A methionine on one helix sits at the heart of this site, within reach of two of the binder's loops. It belongs to the target, a MobA-like NTP transferase domain-containing protein from unclassified Acidobacteriota.

Target sequence: MDEAAATGDRHGPLAALRHGLTTCGTRVAVALACDLPLVPAALLRHMAAEADHHDAVVPRTAGVLQVLAAAYTAGCLPAMARHMASGPGPVHGFLGAVSCRILEDEDLRRFGGEEVFLNVNTPEDLARAESILAARVS

Starting nanobody: EVQLVESGGGLVQPGGSLRLSCAASGGTSGGYITGWFRQAPGKEREFVAAISDSGSATAYADSVKGRFTISADNSKNTAYLQMNSLKPEDTAVYYCAKLSFLSGADWGQGTLVTVSS

Co-folded model of the target and the binder:
Amino acid sequence: MDEAAATGDRHGPLAALRHGLTTCGTRVAVALACDLPLVPAALLRHMAAEADHHDAVVPRTAGVLQVLAAAYTAGCLPAMARHMASGPGPVHGFLGAVSCRILEDEDLRRFGGEEVFLNVNTPEDLARAESILAARVS
Amino acid sequence: EVQLVESGGGLVQPGGSLRLSCAASGGTSGGYITGWFRQAPGKEREFVAAISDSGSATAYADSVKGRFTISADNSKNTAYLQMNSLKPEDTAVYYCAKLSFLSGADWGQGTLVTVSS
Repeated sequence: MDEAAATGDRHGPLAALRHGLTTCGTRVAVALACDLPLVPAALLRHMAAEADHHDAVVPRTAGVLQVLAAAYTAGCLPAMARHMASGPGPVHGFLGAVSCRILEDEDLRRFGGEEVFLNVNTPEDLARAESILAARVS
Repeated sequence: EVQLVESGGGLVQPGGSLRLSCAASGGTSGGYITGWFRQAPGKEREFVAAISDSGSATAYADSVKGRFTISADNSKNTAYLQMNSLKPEDTAVYYCAKLSFLSGADWGQGTLVTVSS
């Protein structure tokens, strides 16, 4: 199974998801929004491996599904297409129609917990991200 | 504004084949899913097939798997639906769509496929 890699998209999280699904030649595409720089490669690899058994693998932190730091298979396409055909809507809207493995806090702890999902869009966010990384190296 | 034009529909006998085309022009390119849907008289529109923008991921409704193949030629901004082993139950107006989470669907006007002796 080839590892899928998302490339950053300066136009937002939806483009990153679409790009990951459209550029990967494997059964599993891993989406990662470009404003989530702390998500570790080990977590991405873990999610891709779990997608052997599910249509989607999505972290949840503080009640929020991290749909742009997740793994998806081609098995998601019919549900995505039907969801999009009904009109504009949130990315997570199709997940109820697929086999979705949700990674909870206990699953995420060894990958750094919820802190790895910090969005970085401002200099203040970057400073916080650098502090988090420095604490983990020590 | 994107415009989608379907072509290739027509009358065909059971067991026959047709190839539908969906040519896109105008507003947008890249980064979304192209899909085929169909609607028979008195029925709701139903999903038939989808292809990712790169062509690397495809999916089909169970009723058409093994008989229909979706493909795309991005240099011509055109998607295709090859329909083999056609059955009377495949009779419908076929619509292509460009699909995204942000804007929903841009639909073509449809092309009629009739499978009849």

The structures are computed, and every effect on binding reflects a model's assessment of the interface rather than a measurement. Numbering is sequential along each chain, not by an antibody scheme.

That methionine, target Met84, initially meets the binder's Ile33 in CDR1 and Leu99 and Phe101 in CDR3. Each step mutates the parent sequence, meaning the best binder so far, and only improvements are carried forward.

## Step 1: Positions 50 and 100

Ala50 in CDR2 grazes target Ala81, and Ser100 in CDR3 grazes target Met84. What happens when both become Ile?

The variant is a poorer predicted binder. It has no reliable pose, so contacts cannot explain why.

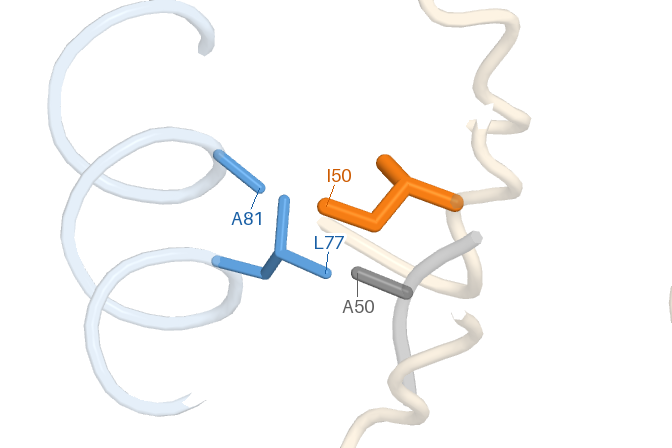
Ala50 to Ile near target Leu77 and Ala81, with the old side chain gray, the new orange and target residues blue. Each close-up shows one of several predicted models, with close polar atoms joined by dashes; the discussion ignores those that don't recur across predictions.

## Step 2: Positions 99 and 100

Leu99 rests on target Ala81, Met84 and Ala85, while Ser100 brushes Met84. What do Leu99 to Gly and Ser100 to Phe do?

Predicted binding is about unchanged, and the parent sequence stays. In a shifted pose, Gly99 scarcely meets the helix while Phe100 reaches target Leu14 and Leu68, so gains may offset losses.

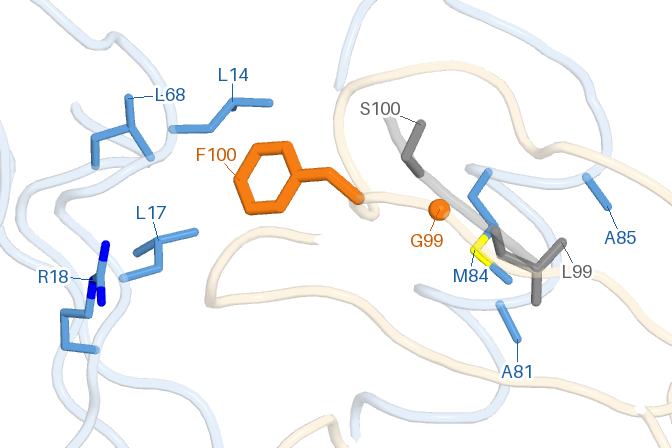
Leu99 to Gly and Ser100 to Phe, with target Leu14, Leu68 and Met84.

## Step 3: Positions 100 and 103

These CDR3 serines skim target Met84 and Pro88, respectively. How do Ser100 to Met and Ser103 to Arg fare?

They give a poorer predicted binder. The same faint contacts remain, leaving the decline unexplained.

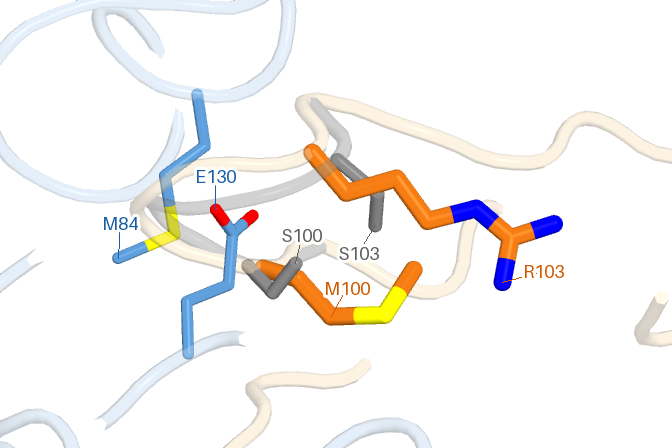
Ser100 to Met and Ser103 to Arg in the new pose, with target Met84 and Glu130.

## Step 4: Positions 52 and 105

Ser52 in CDR2 has no stable contact, and Ala105 in CDR3 grazes target Met84 and Ala85. What follows from Ser52 to Lys and Ala105 to Ser?

A far poorer predicted binder results. With no dependable pose, neither mutation can be singled out.

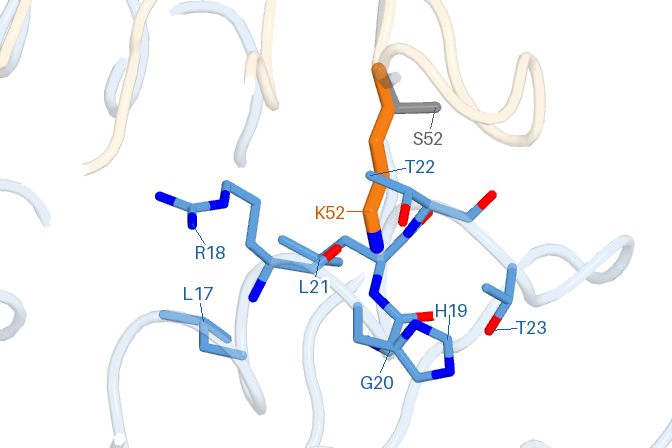
Ser52 to Lys laid onto the earlier pose, beside target Leu17 through Thr23.

## Step 5: Position 101

Phe101 nestles among target Leu14, Met80, His83, Met84, Val91 and Phe94, with a backbone hydrogen bond to Gly89. What does Phe101 to Leu do?

This is a poorer predicted binder. The pose shifts and Leu keeps only target Met80 and Val91, suggesting that the larger aromatic ring fills this hydrophobic pocket better.

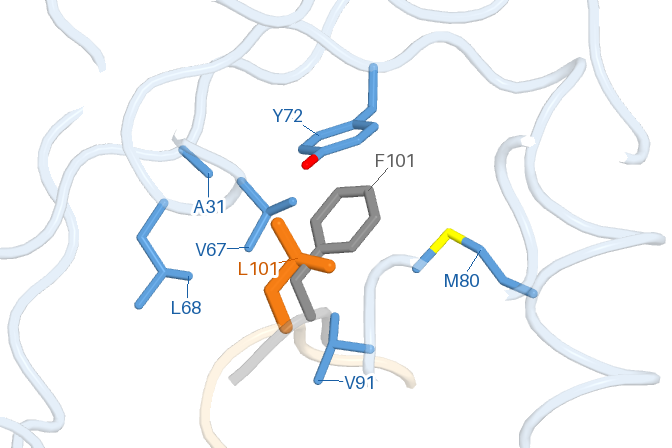
Phe101 to Leu in the new pose, with target Tyr72, Met80 and Val91.

## Step 6: Positions 52 and 103

Ser52 lacks a steady partner, and Ser103 skims target Pro88. What if both become Thr?

The pair makes a better predicted binder and enters the parent sequence. Thr52 now lies against target Leu77, while Thr103 remains marginal. The added methyl at 52 may help, though its effect is not isolated.

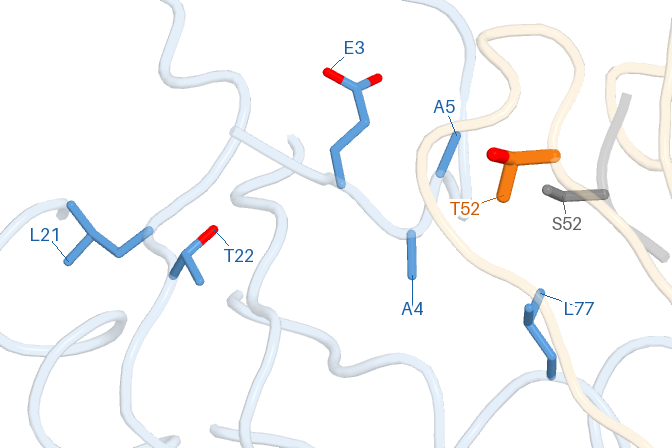
Ser52 to Thr, with target Leu21, Thr22 and Leu77.

## Step 7: Position 31

Gly31 in CDR1 makes no lasting contact. How does Gly31 to Asp fare?

It yields a better predicted binder and is kept. The pose shifts, and Asp31 meets target Leu14 and Ala15 and forms a salt bridge with Arg18. Binder Ser54 and Ser56 gain hydrogen bonds to the target backbone at Arg18 and Leu17. Pairing opposite charges probably helps seat both loops.

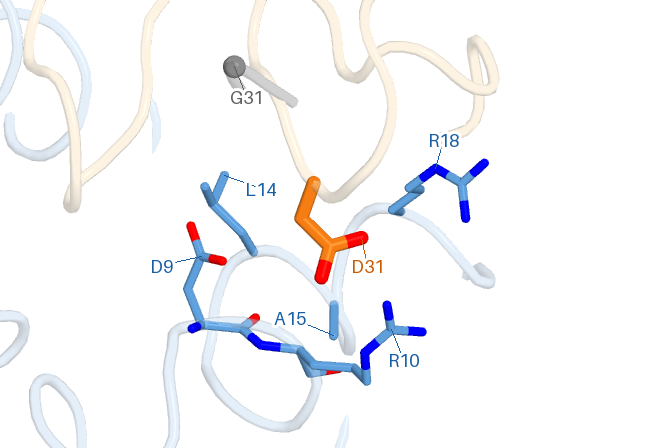
Gly31 to Asp in the new pose, with target Leu14, Ala15 and Arg18.

## Step 8: Positions 33 and 102

Ile33 contacts target Leu14, Leu77, Met80 and Met84, while Leu102 in CDR3 brushes target Pro88. What comes of Ile33 to Met and Leu102 to Glu?

The result is a comparable predicted binder, so neither is kept. Met33 trades target Leu77 for Ala81, plausibly an even hydrophobic exchange, and Glu102 stays peripheral.

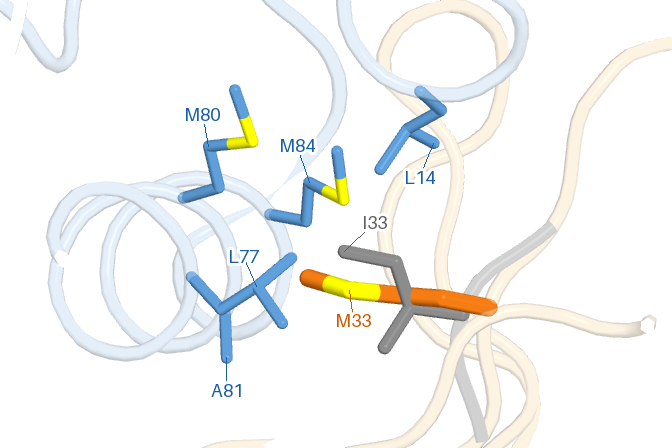
Ile33 to Met, with target Leu77, Ala81 and Met84.

## Step 9: Positions 31 and 104

Asp31 pairs with target Arg18, and Gly104 in CDR3 grazes target Met84, Gly87 and Pro88. What about Asp31 to Glu with Gly104 to Lys?

Together they make a far poorer predicted binder. Lys104 leans on target Pro88, but the salt bridge and the CDR2 hydrogen bonds disappear. Either mutation could be responsible.

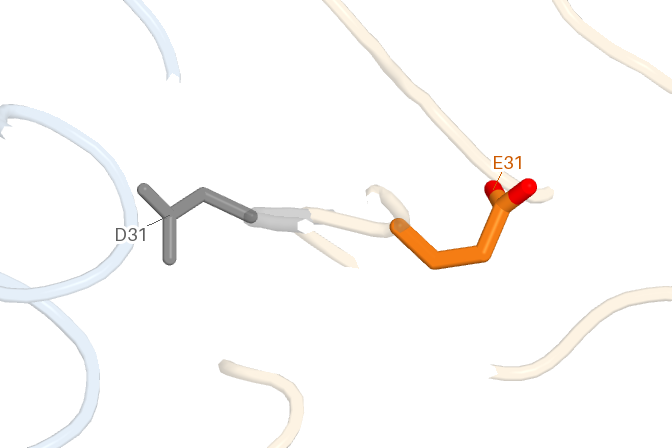
Asp31 to Glu in the new pose, with no target residue close enough to draw.

## Step 10: Positions 30 and 59

Gly30 in CDR1 skims target Arg18, and Ala59 in CDR2 sits on target Leu77 and Pro78. How do Gly30 to Ala and Ala59 to Val fare?

The design is a far poorer predicted binder. Val59 keeps those partners, but the pose shifts and binder Thr52 and Ser54 lose interactions with target Arg18. Added bulk at either position may displace the loops.

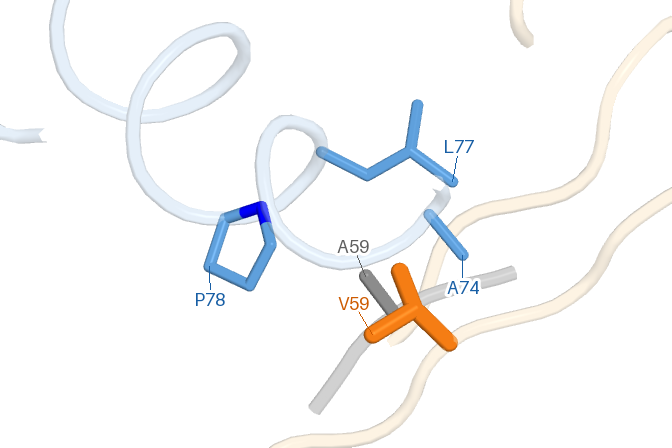
Ala59 to Val, with target Ala74, Leu77 and Pro78.

## Step 11: Positions 54 and 99

Ser54 hydrogen-bonds to the backbone of target Arg18, and Leu99 covers target Ala81, Met84 and Ala85. What do Ser54 to Ala and Leu99 to Glu bring?

They bring a far poorer predicted binder, without a trustworthy pose. Losing the hydroxyl and placing charge on a nonpolar patch are both plausible causes.

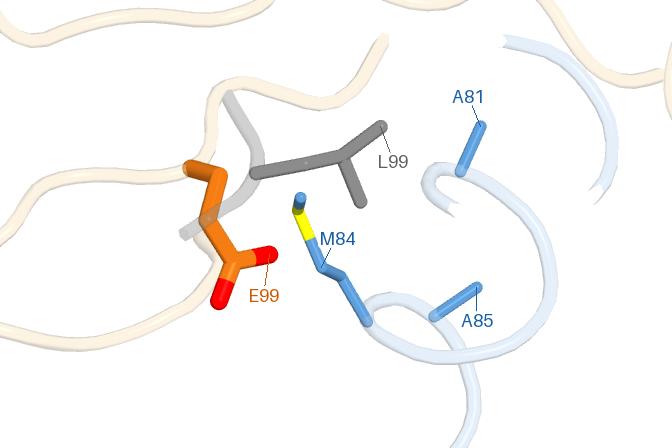
Leu99 to Glu laid onto the earlier pose, with target Ala81, Met84 and Ala85.

## Step 12: Positions 99 and 104

Leu99 lies against target Met84, which Gly104 only brushes. What happens with Leu99 to Ile and Gly104 to Met?

This variant is a far poorer predicted binder and cannot be placed reliably. Altered branching at 99 or bulk at 104 may disturb CDR3.

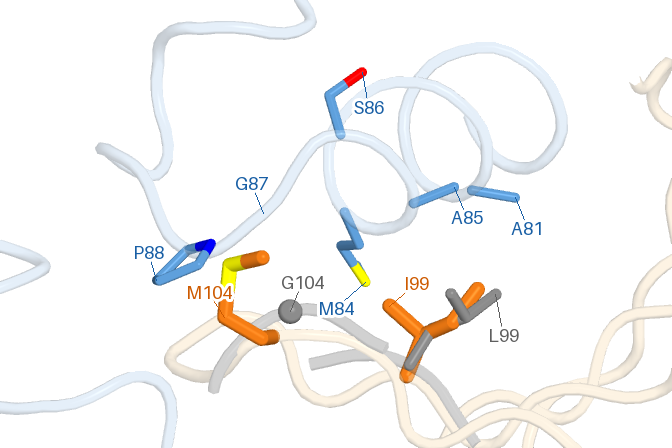
Leu99 to Ile and Gly104 to Met laid onto the earlier pose, with target Ala81, Met84 and Pro88.

## Step 13: Position 33

Ile33 touches target Leu14, Leu77, Met80 and Met84. What does Ile33 to Met do alone?

Predicted binding holds about level, and Ile stays. Met33 exchanges target Leu14 for Ala81, suggesting that this patch accepts either hydrophobic shape.

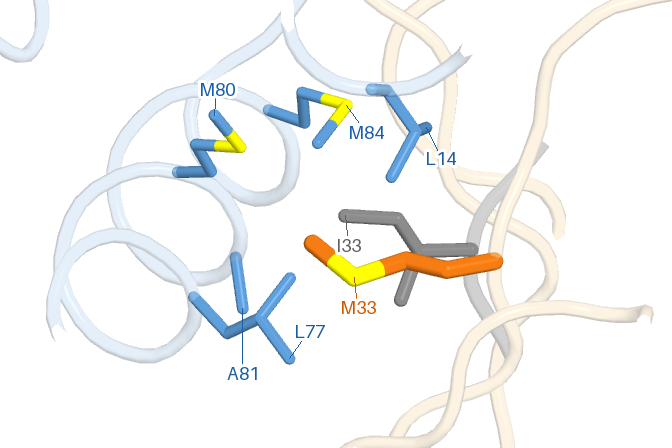
Ile33 to Met, with target Leu14, Met80 and Met84.

## Step 14: Position 102

Leu102 just reaches target Pro88. How does Leu102 to Glu fare by itself?

It is a similar predicted binder and is not kept. Glu102 hydrogen-bonds to the backbone of target Gly8, a gain perhaps offset by the cost of stripping water from its charge.

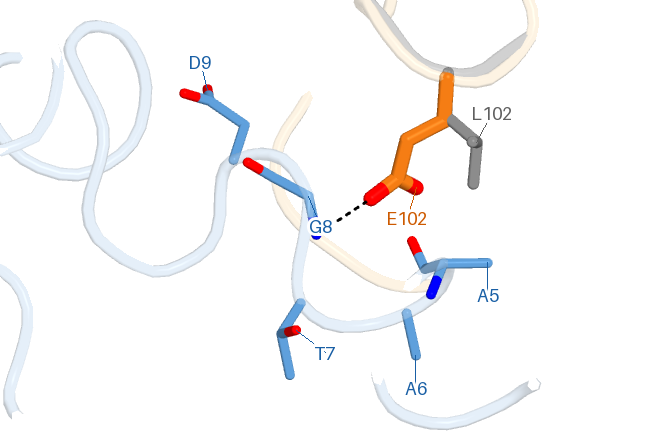
Leu102 to Glu, with target Ala5 through Asp9.

## Step 15: Position 104

Gly104 lightly touches target Met84, Gly87 and Pro88. What does Gly104 to Lys do alone?

Out comes a far poorer predicted binder with no settled pose. The loop may need glycine's small size or flexibility. This mutation could account for step 9, leaving the effect of Glu31 uncertain.

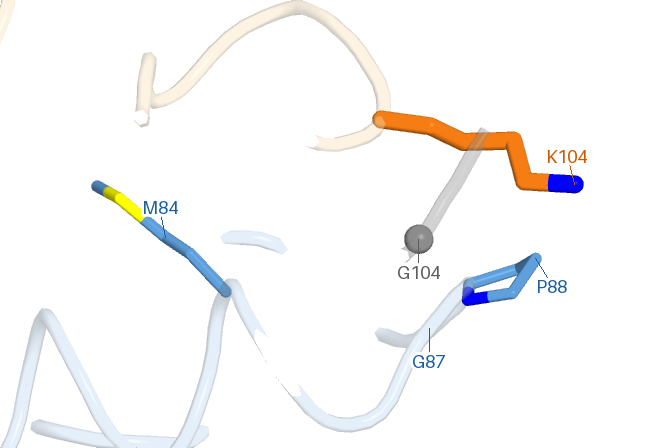
Gly104 to Lys, with target Met84, Gly87 and Pro88.

## Step 16: Positions 30 and 100

Gly30 grazes target Arg18, and Ser100 skims target Asp9, Leu14 and Met84. What follows from Gly30 to Asp and Ser100 to Phe?

The combination is a far poorer predicted binder. Neither new residue finds a steady partner, the pose shifts, and binder Ile33 loses target Met84. Either mutation may reshape its loop.

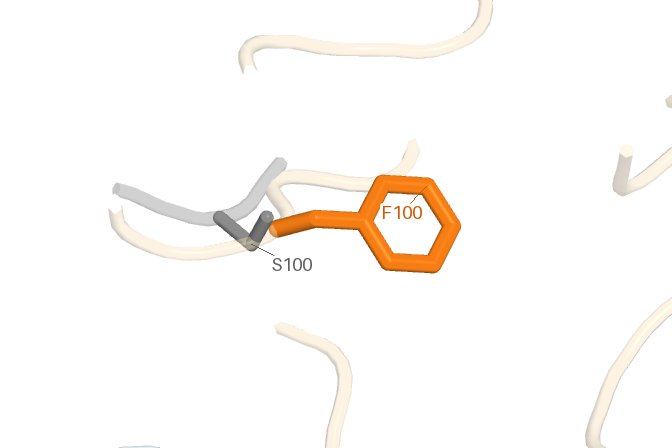
Ser100 to Phe in the new pose, with no target residue close enough to draw.

## Step 17: Positions 58 and 102

Thr58 in CDR2 brushes target Ala74 and Leu77, and Leu102 grazes target Pro88. What comes of Thr58 to Asn and Leu102 to Met?

A better predicted binder emerges, and both are kept. Asn58 stays marginal, while Met102 settles on target Met1, Ala5 and Ala6 and its backbone hydrogen-bonds to target Asp9. This reach to the N-terminus may explain the gain, though neither mutation is tested alone.

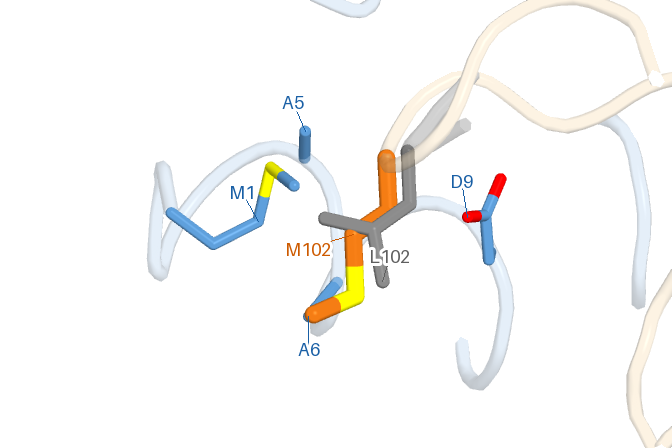
Leu102 to Met, with target Met1, Ala5, Ala6 and Asp9.

## What the target wants

The best design comes from step 17 and is a far better predicted binder than the start, with a confidently modelled interface. It carries Gly31 to Asp, Ser52 to Thr, Thr58 to Asn, Leu102 to Met and Ser103 to Thr.

Final sequence: EVQLVESGGGLVQPGGSLRLSCAASGGTSGDYITGWFRQAPGKEREFVAAITDSGSANAYADSVKGRFTISADNSKNTAYLQMNSLKPEDTAVYYCAKLSFMTGADWGQGTLVTVSS

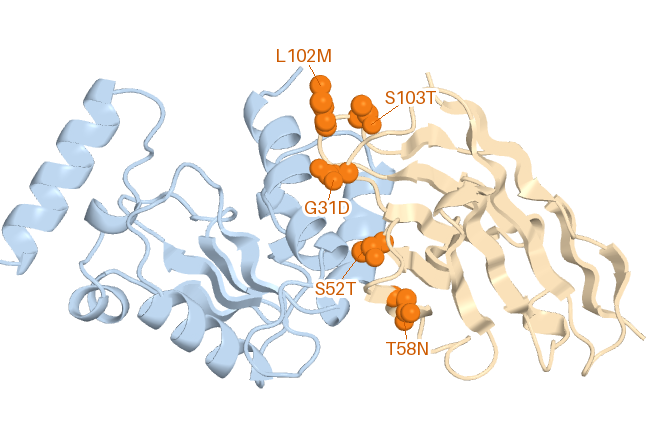
The final complex, with the target pale blue, the binder pale orange and side chains that differ from the start as orange spheres.

The predictions favor a hydrophobic core around target Met84: aromatic Phe101 in the pocket, Leu99 on the helix, and Ile or Met at 33. The binder's Phe37, Phe47, Ala59 and Trp107 extend that cover from target Leu77 to Ala85.

Beside the core, they favor Asp31 opposite target Arg18, with small hydroxyl-bearing residues nearby: Thr52 for packing, and Ser54 and Ser56 for hydrogen bonds to the target backbone. A flexible, nonpolar Met102 appears to suit the target's N-terminus.

The clearest things to avoid in the predictions are Leu at binder position 101 and Lys in place of Gly104. Paired mutations also argue, less firmly, against charge at 52 or 99 and extra bulk at 30, 50 or 59.